# Reviewing a minibinder's interface with a DsrE family protein

The binder covered a mixed surface on a DsrE family protein from Alphaproteobacteria: a largely nonpolar loop, strands bearing arginines, and a helix offering both polar and hydrophobic side chains.

Target sequence: MATQTGYLFIFNDSPYGSQRTYNGLRLALALARKTPIRVFLLGDGVTAALAGPAPANPEYSPQEMLRAIADETSPVGASPVRACRTCMEARGLTETSLIAAVQPGTLDQLAAWTEEAEKVLCF

Starting minibinder, 87 residues: GYEYSKEEFLELAAEFFNLLDYYLYGSYSEELEDILEAMLEIVLKWGSKYGMKEDVKNALDFAFSPVKDVPEHKSLRERVWAAVRNN

In the binder's first helix, Phe17 lay against target Val76, Gly77 and Ala78, while binder Asn18, Asp21 and Tyr25 met the target's Gln103, Arg82 and Gln109. Binder Phe62, in the third helix, and Pro66, in the following loop, both rested on target Arg38.

All structures and outcomes came from computational prediction, and none was confirmed by experiment. Each candidate was built on the running best, initially the starting design, and compared with it.

## L10E + D55S + F62W

With L10E + D55S + F62W, computed binding went down. Binder Trp62 kept the backbone hydrogen bond to target Arg38 but exchanged target Pro80 for Ile37. Binder Ser55 lost the packing on target Pro75, and position 10 no longer grazed target Val76. Any of these changes could have contributed.

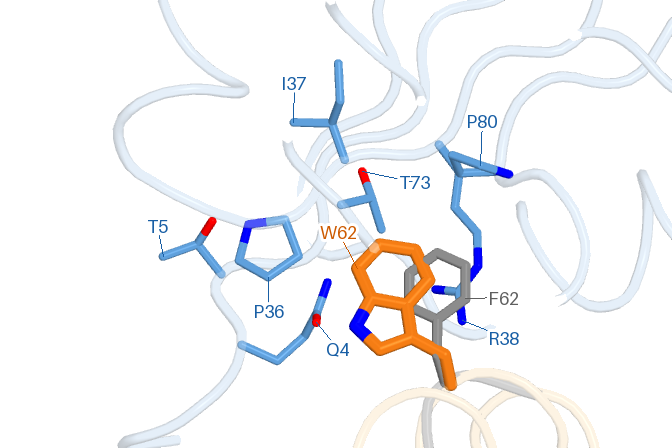
F62W near target Pro36, Ile37, Arg38 and Pro80, with the old side chain gray, the new one orange and target residues blue. Each close-up shows one of several predicted models, with close polar atoms joined by dashes; the description keeps to bonds found in a majority of the models.

## Y25F + S65N

Y25F + S65N underperformed in silico. Binder Phe25 still leaned on target Gln109, and binder Asn65, ending the third helix, still hydrogen-bonded to target Glu116. The contacts left the decline unexplained.

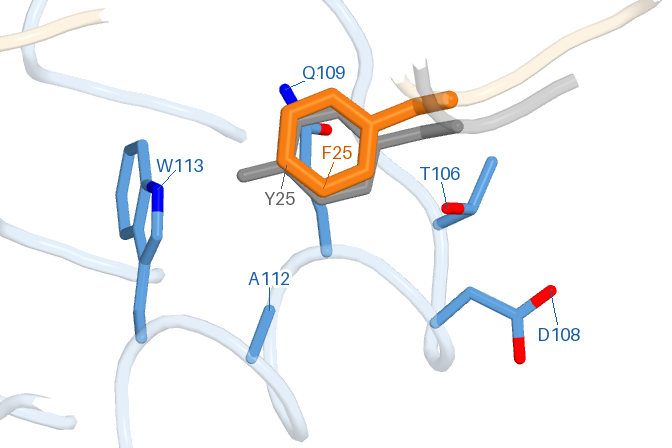
Y25F beside target Thr106, Gln109 and Ala112.

## Y25R + P66H

The modelled interface deteriorated sharply with Y25R + P66H, and the binder could not be placed reliably. Its Pro66 had nestled among target Arg38, Ala112, Trp113 and Glu116. Histidine may have fitted poorly there, although binder Tyr25 was lost too.

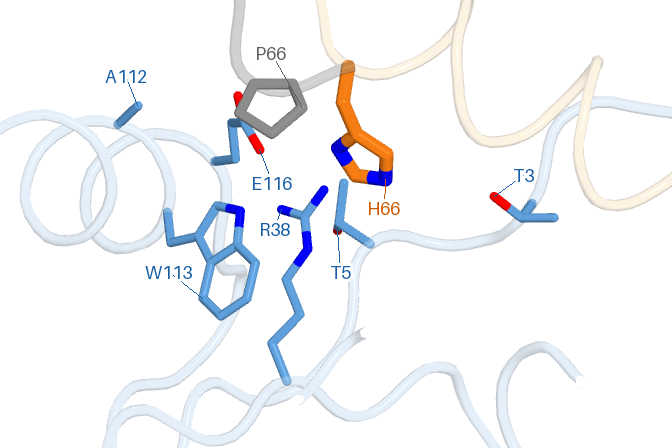
P66H among target Arg38, Ala112, Trp113 and Glu116.

## A13T + N18Y

A13T + N18Y left computed binding about level and was not kept. In the first helix, binder Thr13 pressed on target Val76, which alanine had only skimmed. Binder Tyr18 traded a hydrogen bond with target Gln103 for one with Glu95 and lay against both, without net benefit.

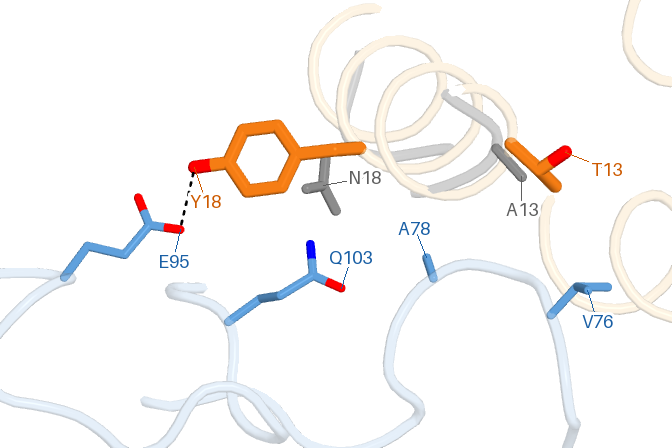
N18Y and A13T with target Val76, Ala78, Glu95 and Gln103.

## V56F + F62Y

By the model, V56F + F62Y was far less likely to bind, and its placement was uncertain. Binder Phe62 had sat among target Pro36, Arg38, Thr73 and Pro80, where an added hydroxyl may have been unwelcome. Alternatively, a ring at binder position 56 may have crowded target Val76.

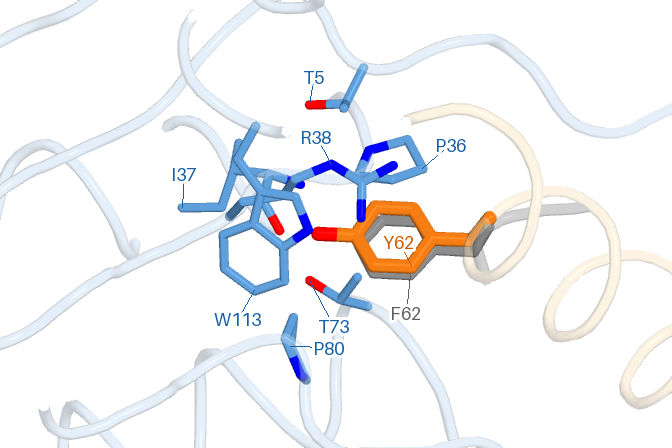
F62Y laid onto the earlier design's pose, near target Pro36, Arg38, Thr73 and Pro80.

## M52Q + A59D + P66I

M52Q + A59D + P66I was predicted to destabilize the complex severely, leaving no dependable arrangement. Binder Met52 had rested on target Val76, and binder Ala59 had brushed the same loop. Polar or charged replacements plausibly suited that patch badly, but their effect was inseparable from losing the proline.

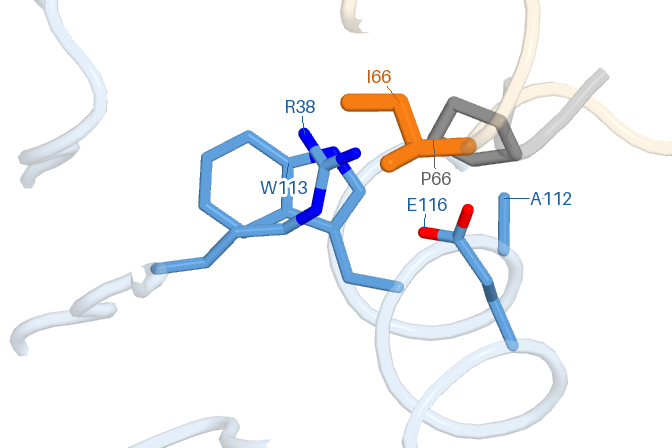
P66I overlaid on the earlier design's pose, with target Arg38, Ala112, Trp113 and Glu116.

## F17S + F62L

Computed binding fell steeply for F17S + F62L, and no trustworthy pose emerged. The binder lost aromatic rings facing both the target's Val76 loop and its Pro36 region. The smaller replacements probably covered these surfaces less well.

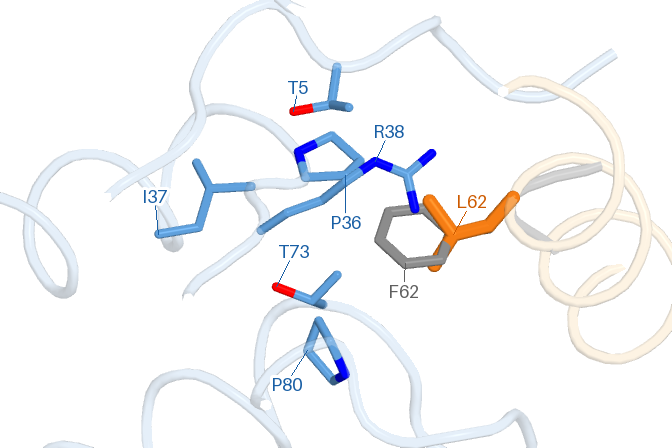
F62L superimposed on the earlier design's pose, beside target Pro36, Arg38, Thr73 and Pro80.

## D61I + F62S + P66Y

D61I + F62S + P66Y underperformed badly in silico, with the binder's position unresolved. Its Asp61 had only grazed the target's N-terminus, so replacing both residues that rested on target Arg38 seemed the likelier cause.

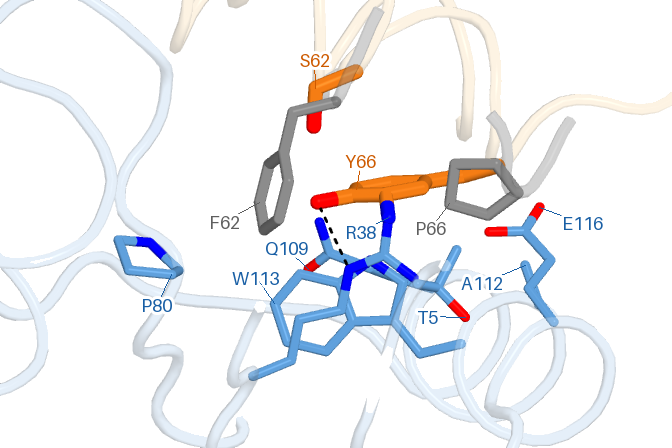
P66Y and F62S near target Arg38, Pro80, Trp113 and Glu116.

## N18L + N58L + S65N

N18L + N58L + S65N made binding less likely, by the model. Binder Leu18 and Asn65 still touched target Gln103 and Glu116, respectively, but without the earlier hydrogen bonds, perhaps explaining the decline. Binder position 58 lost only a faint contact with target Met1.

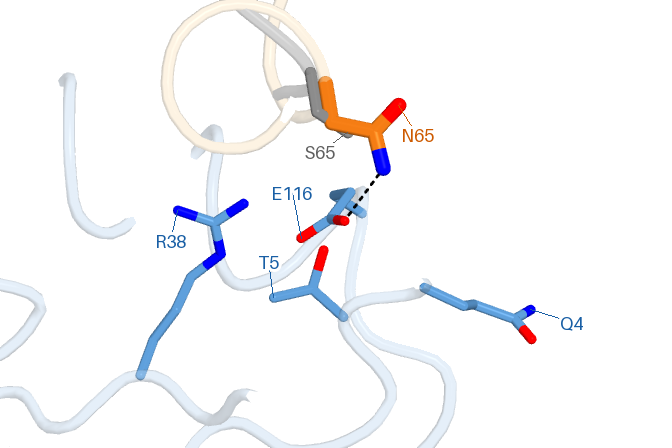
S65N beside target Gln4, Thr5, Arg38 and Glu116.

## G26E + D55A

The modelled interface improved with G26E + D55A, which became the running best. Where glycine had made no lasting contact, binder Glu26 reached from the first helix to form a salt bridge with target Arg85 and lie against Thr106. Binder Ala55 only skimmed target Pro75 and Val76. The new charge pair was a plausible cause, though removing an acid beside the nonpolar loop may also have helped.

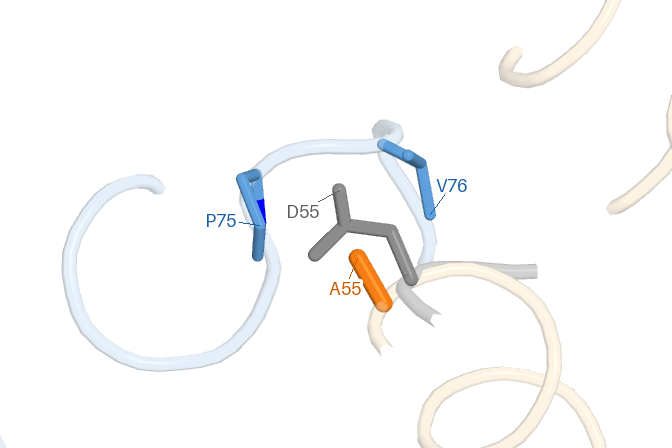
D55A next to target Pro75 and Val76.

## D21E + D61F + S65R

D21E + D61F + S65R sent computed binding far down. Binder Arg65 formed a salt bridge with target Glu116 but approached target Arg38, suggesting charge repulsion. Binder Glu21 kept aspartate's polar contacts, whereas Phe61 gave up a hydrogen bond that the running best made to the backbone of target Thr3. Binder Phe17 and Phe62 also slipped off target Val76 and Pro80, respectively.

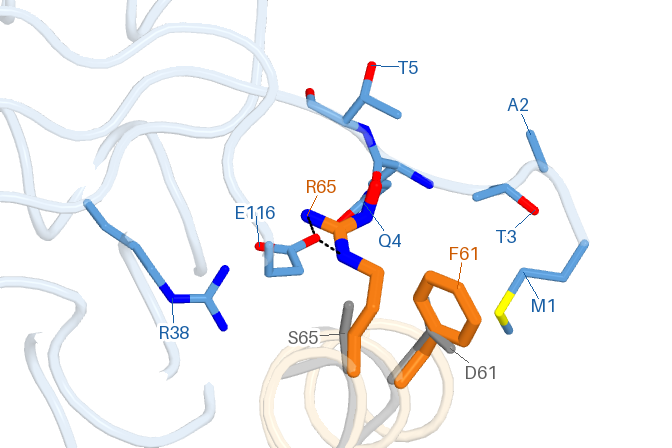
S65R and D61F with target Met1, Gln4, Arg38 and Glu116.

## N58D + S65G

N58D + S65G was predicted to destabilize the complex greatly. Without serine's hydroxyl, binder position 65 lost its hydrogen bond to target Glu116, and glycine may also have loosened the helix end. Binder Asp58 added a charge and lost a marginal contact with target Thr3.

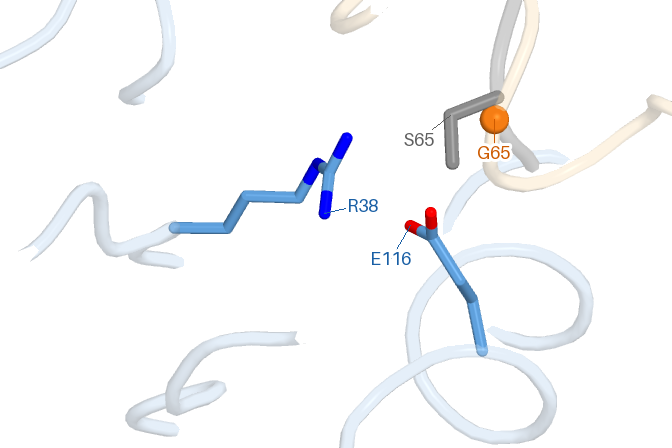
S65G near target Arg38 and Glu116.

## L10F + F62R + P66K

The model rated L10F + F62R + P66K much less likely to bind and found no convincing placement. Positive charges replaced the binder's rings beside target Arg38, probably adding repulsion to lost packing. Binder Leu10, by then resting on target Val76, was enlarged as well.

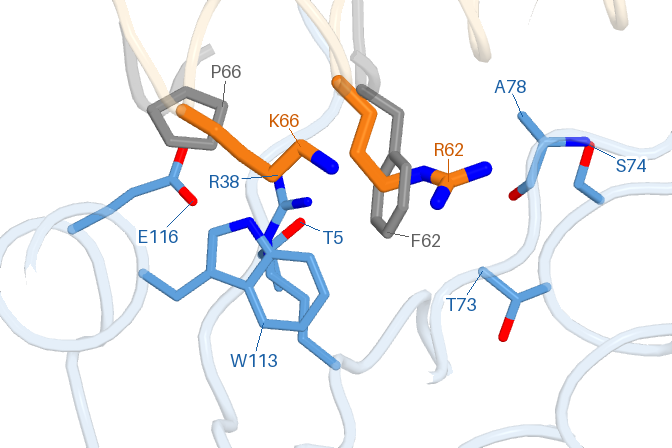
F62R and P66K laid onto the earlier design's pose, near target Arg38, Thr73, Trp113 and Glu116.

## D21N + N58T

D21N + N58T roughly matched the running best in silico and was set aside. Binder Asn21 kept the hydrogen bond to target Gln109 and touched Arg82 without a salt bridge, suggesting that this charge was dispensable. Binder position 58 left target Thr3, and binder Phe17 came off target Val76.

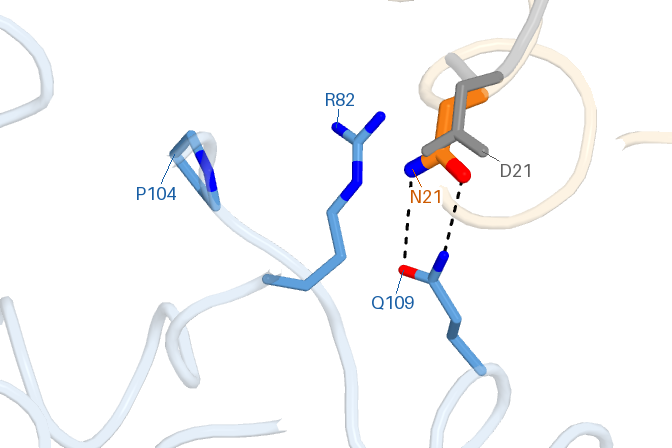
D21N with target Arg82, Pro104 and Gln109.

## A13S + E78K

Computed binding went up with A13S + E78K, and both mutations were carried forward. Binder Ser13 settled against target Val76 and hydrogen-bonded to its backbone, although binder Phe17 lost contact with that valine. A small hydroxyl can satisfy exposed loop backbone with little added bulk. Binder Lys78, in the fourth helix, made no persistent contact, but an indirect contribution remained possible.

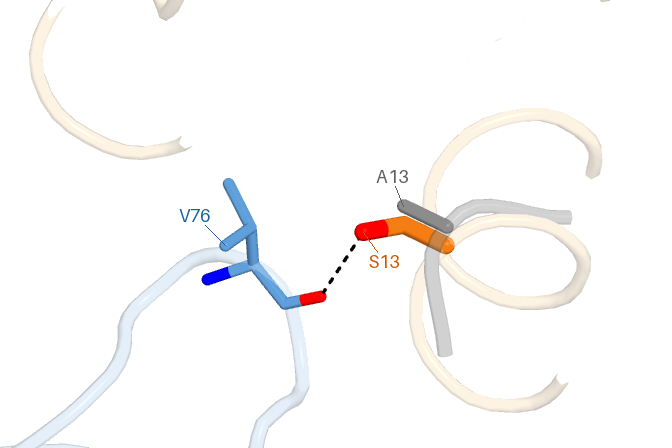
A13S beside target Val76.

## A14V + F17I

Under A14V + F17I, the modelled interface deteriorated heavily. Binder Ile17 touched target Gly77 and Ala78, but binder Val14 only brushed the glycine on which alanine had rested. Despite new contacts elsewhere, binder Ser13 and Asp21 lost their hydrogen bonds to target Val76 and Gln109. The branched side chains may have shifted the first helix.

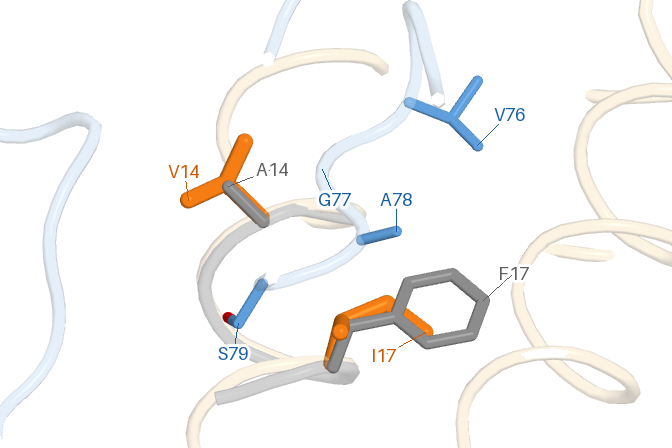
F17I and A14V along target Val76, Gly77, Ala78 and Ser79.

## Y25D + M52W + P66D

Y25D + M52W + P66D underperformed by a wide margin in silico, yielding no reliable geometry. Binder Asp66 would have brought an acid near target Glu116. The binder also lost the tyrosine facing target Gln109 and gained bulk beside target Pro75 and Val76, so several causes were plausible.

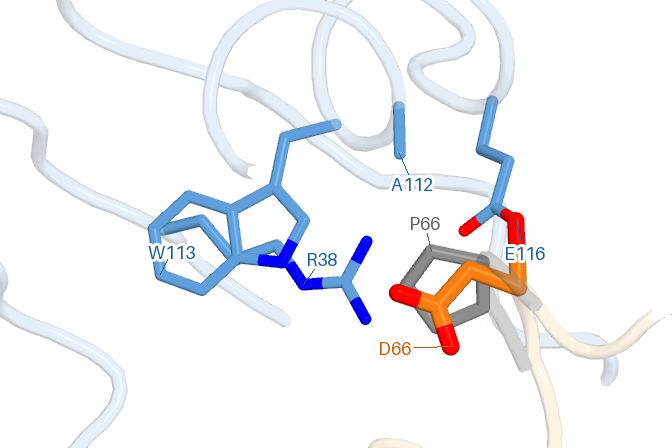
P66D among target Arg38, Ala112, Trp113 and Glu116.

## E15K + K57E + A63V

E15K + K57E + A63V outperformed the running best in silico and replaced it. Binder Val63, in the third helix, gained a glancing contact with target Ala78, while binder positions 15 and 57 had no stable target contact before or after their charge reversals. The contacts did little to explain the gain.

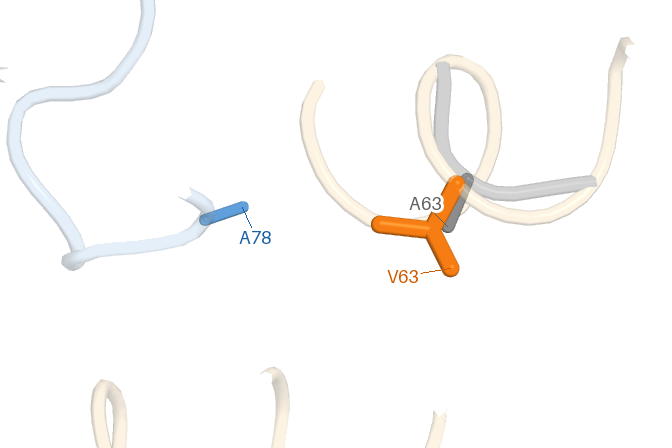
A63V next to target Ala78.

## A13S + E15K + G26E + D55A + K57E + A63V + E78K

The best design overall combined these mutations. By the model, it was far more likely to bind than the starting design, and its interface was predicted with confidence.

Final sequence: GYEYSKEEFLELSAKFFNLLDYYLYESYSEELEDILEAMLEIVLKWGSKYGMKEAVENALDFVFSPVKDVPEHKSLRKRVWAAVRNN

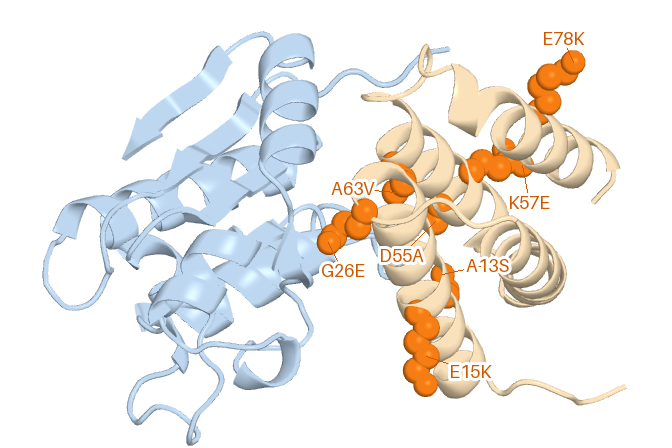
The whole final complex, with the target pale blue, the binder pale orange and side chains that differ from the start as orange spheres.

## What the predictions favored

Mutations were always tried together, so preferences at single positions remained inferences. Around target Arg38, the predictions favored a phenyl ring at binder position 62, a compact proline at 66, and a small hydroxyl at 65 bonded to target Glu116. Every candidate altering any of these fared worse.

Along the target's Val76 loop, they favored hydrophobic cover from binder Phe9, Phe17, Met52 and Val56, small residues at 14, 55 and 59, and Ser13 reaching the target backbone. On the polar side, binder Glu26 paired with target Arg85, and binder Asn18 and Tyr25 lay against target Gln103 and Gln109. Binder position 21 accepted aspartate or asparagine as a hydrogen-bond partner for that same Gln109.

The predictions argued against positive charge near target Arg38, acids beside the target's nonpolar loop, glycine or longer side chains at binder position 65, and β-branched replacements together at binder positions 14 and 17.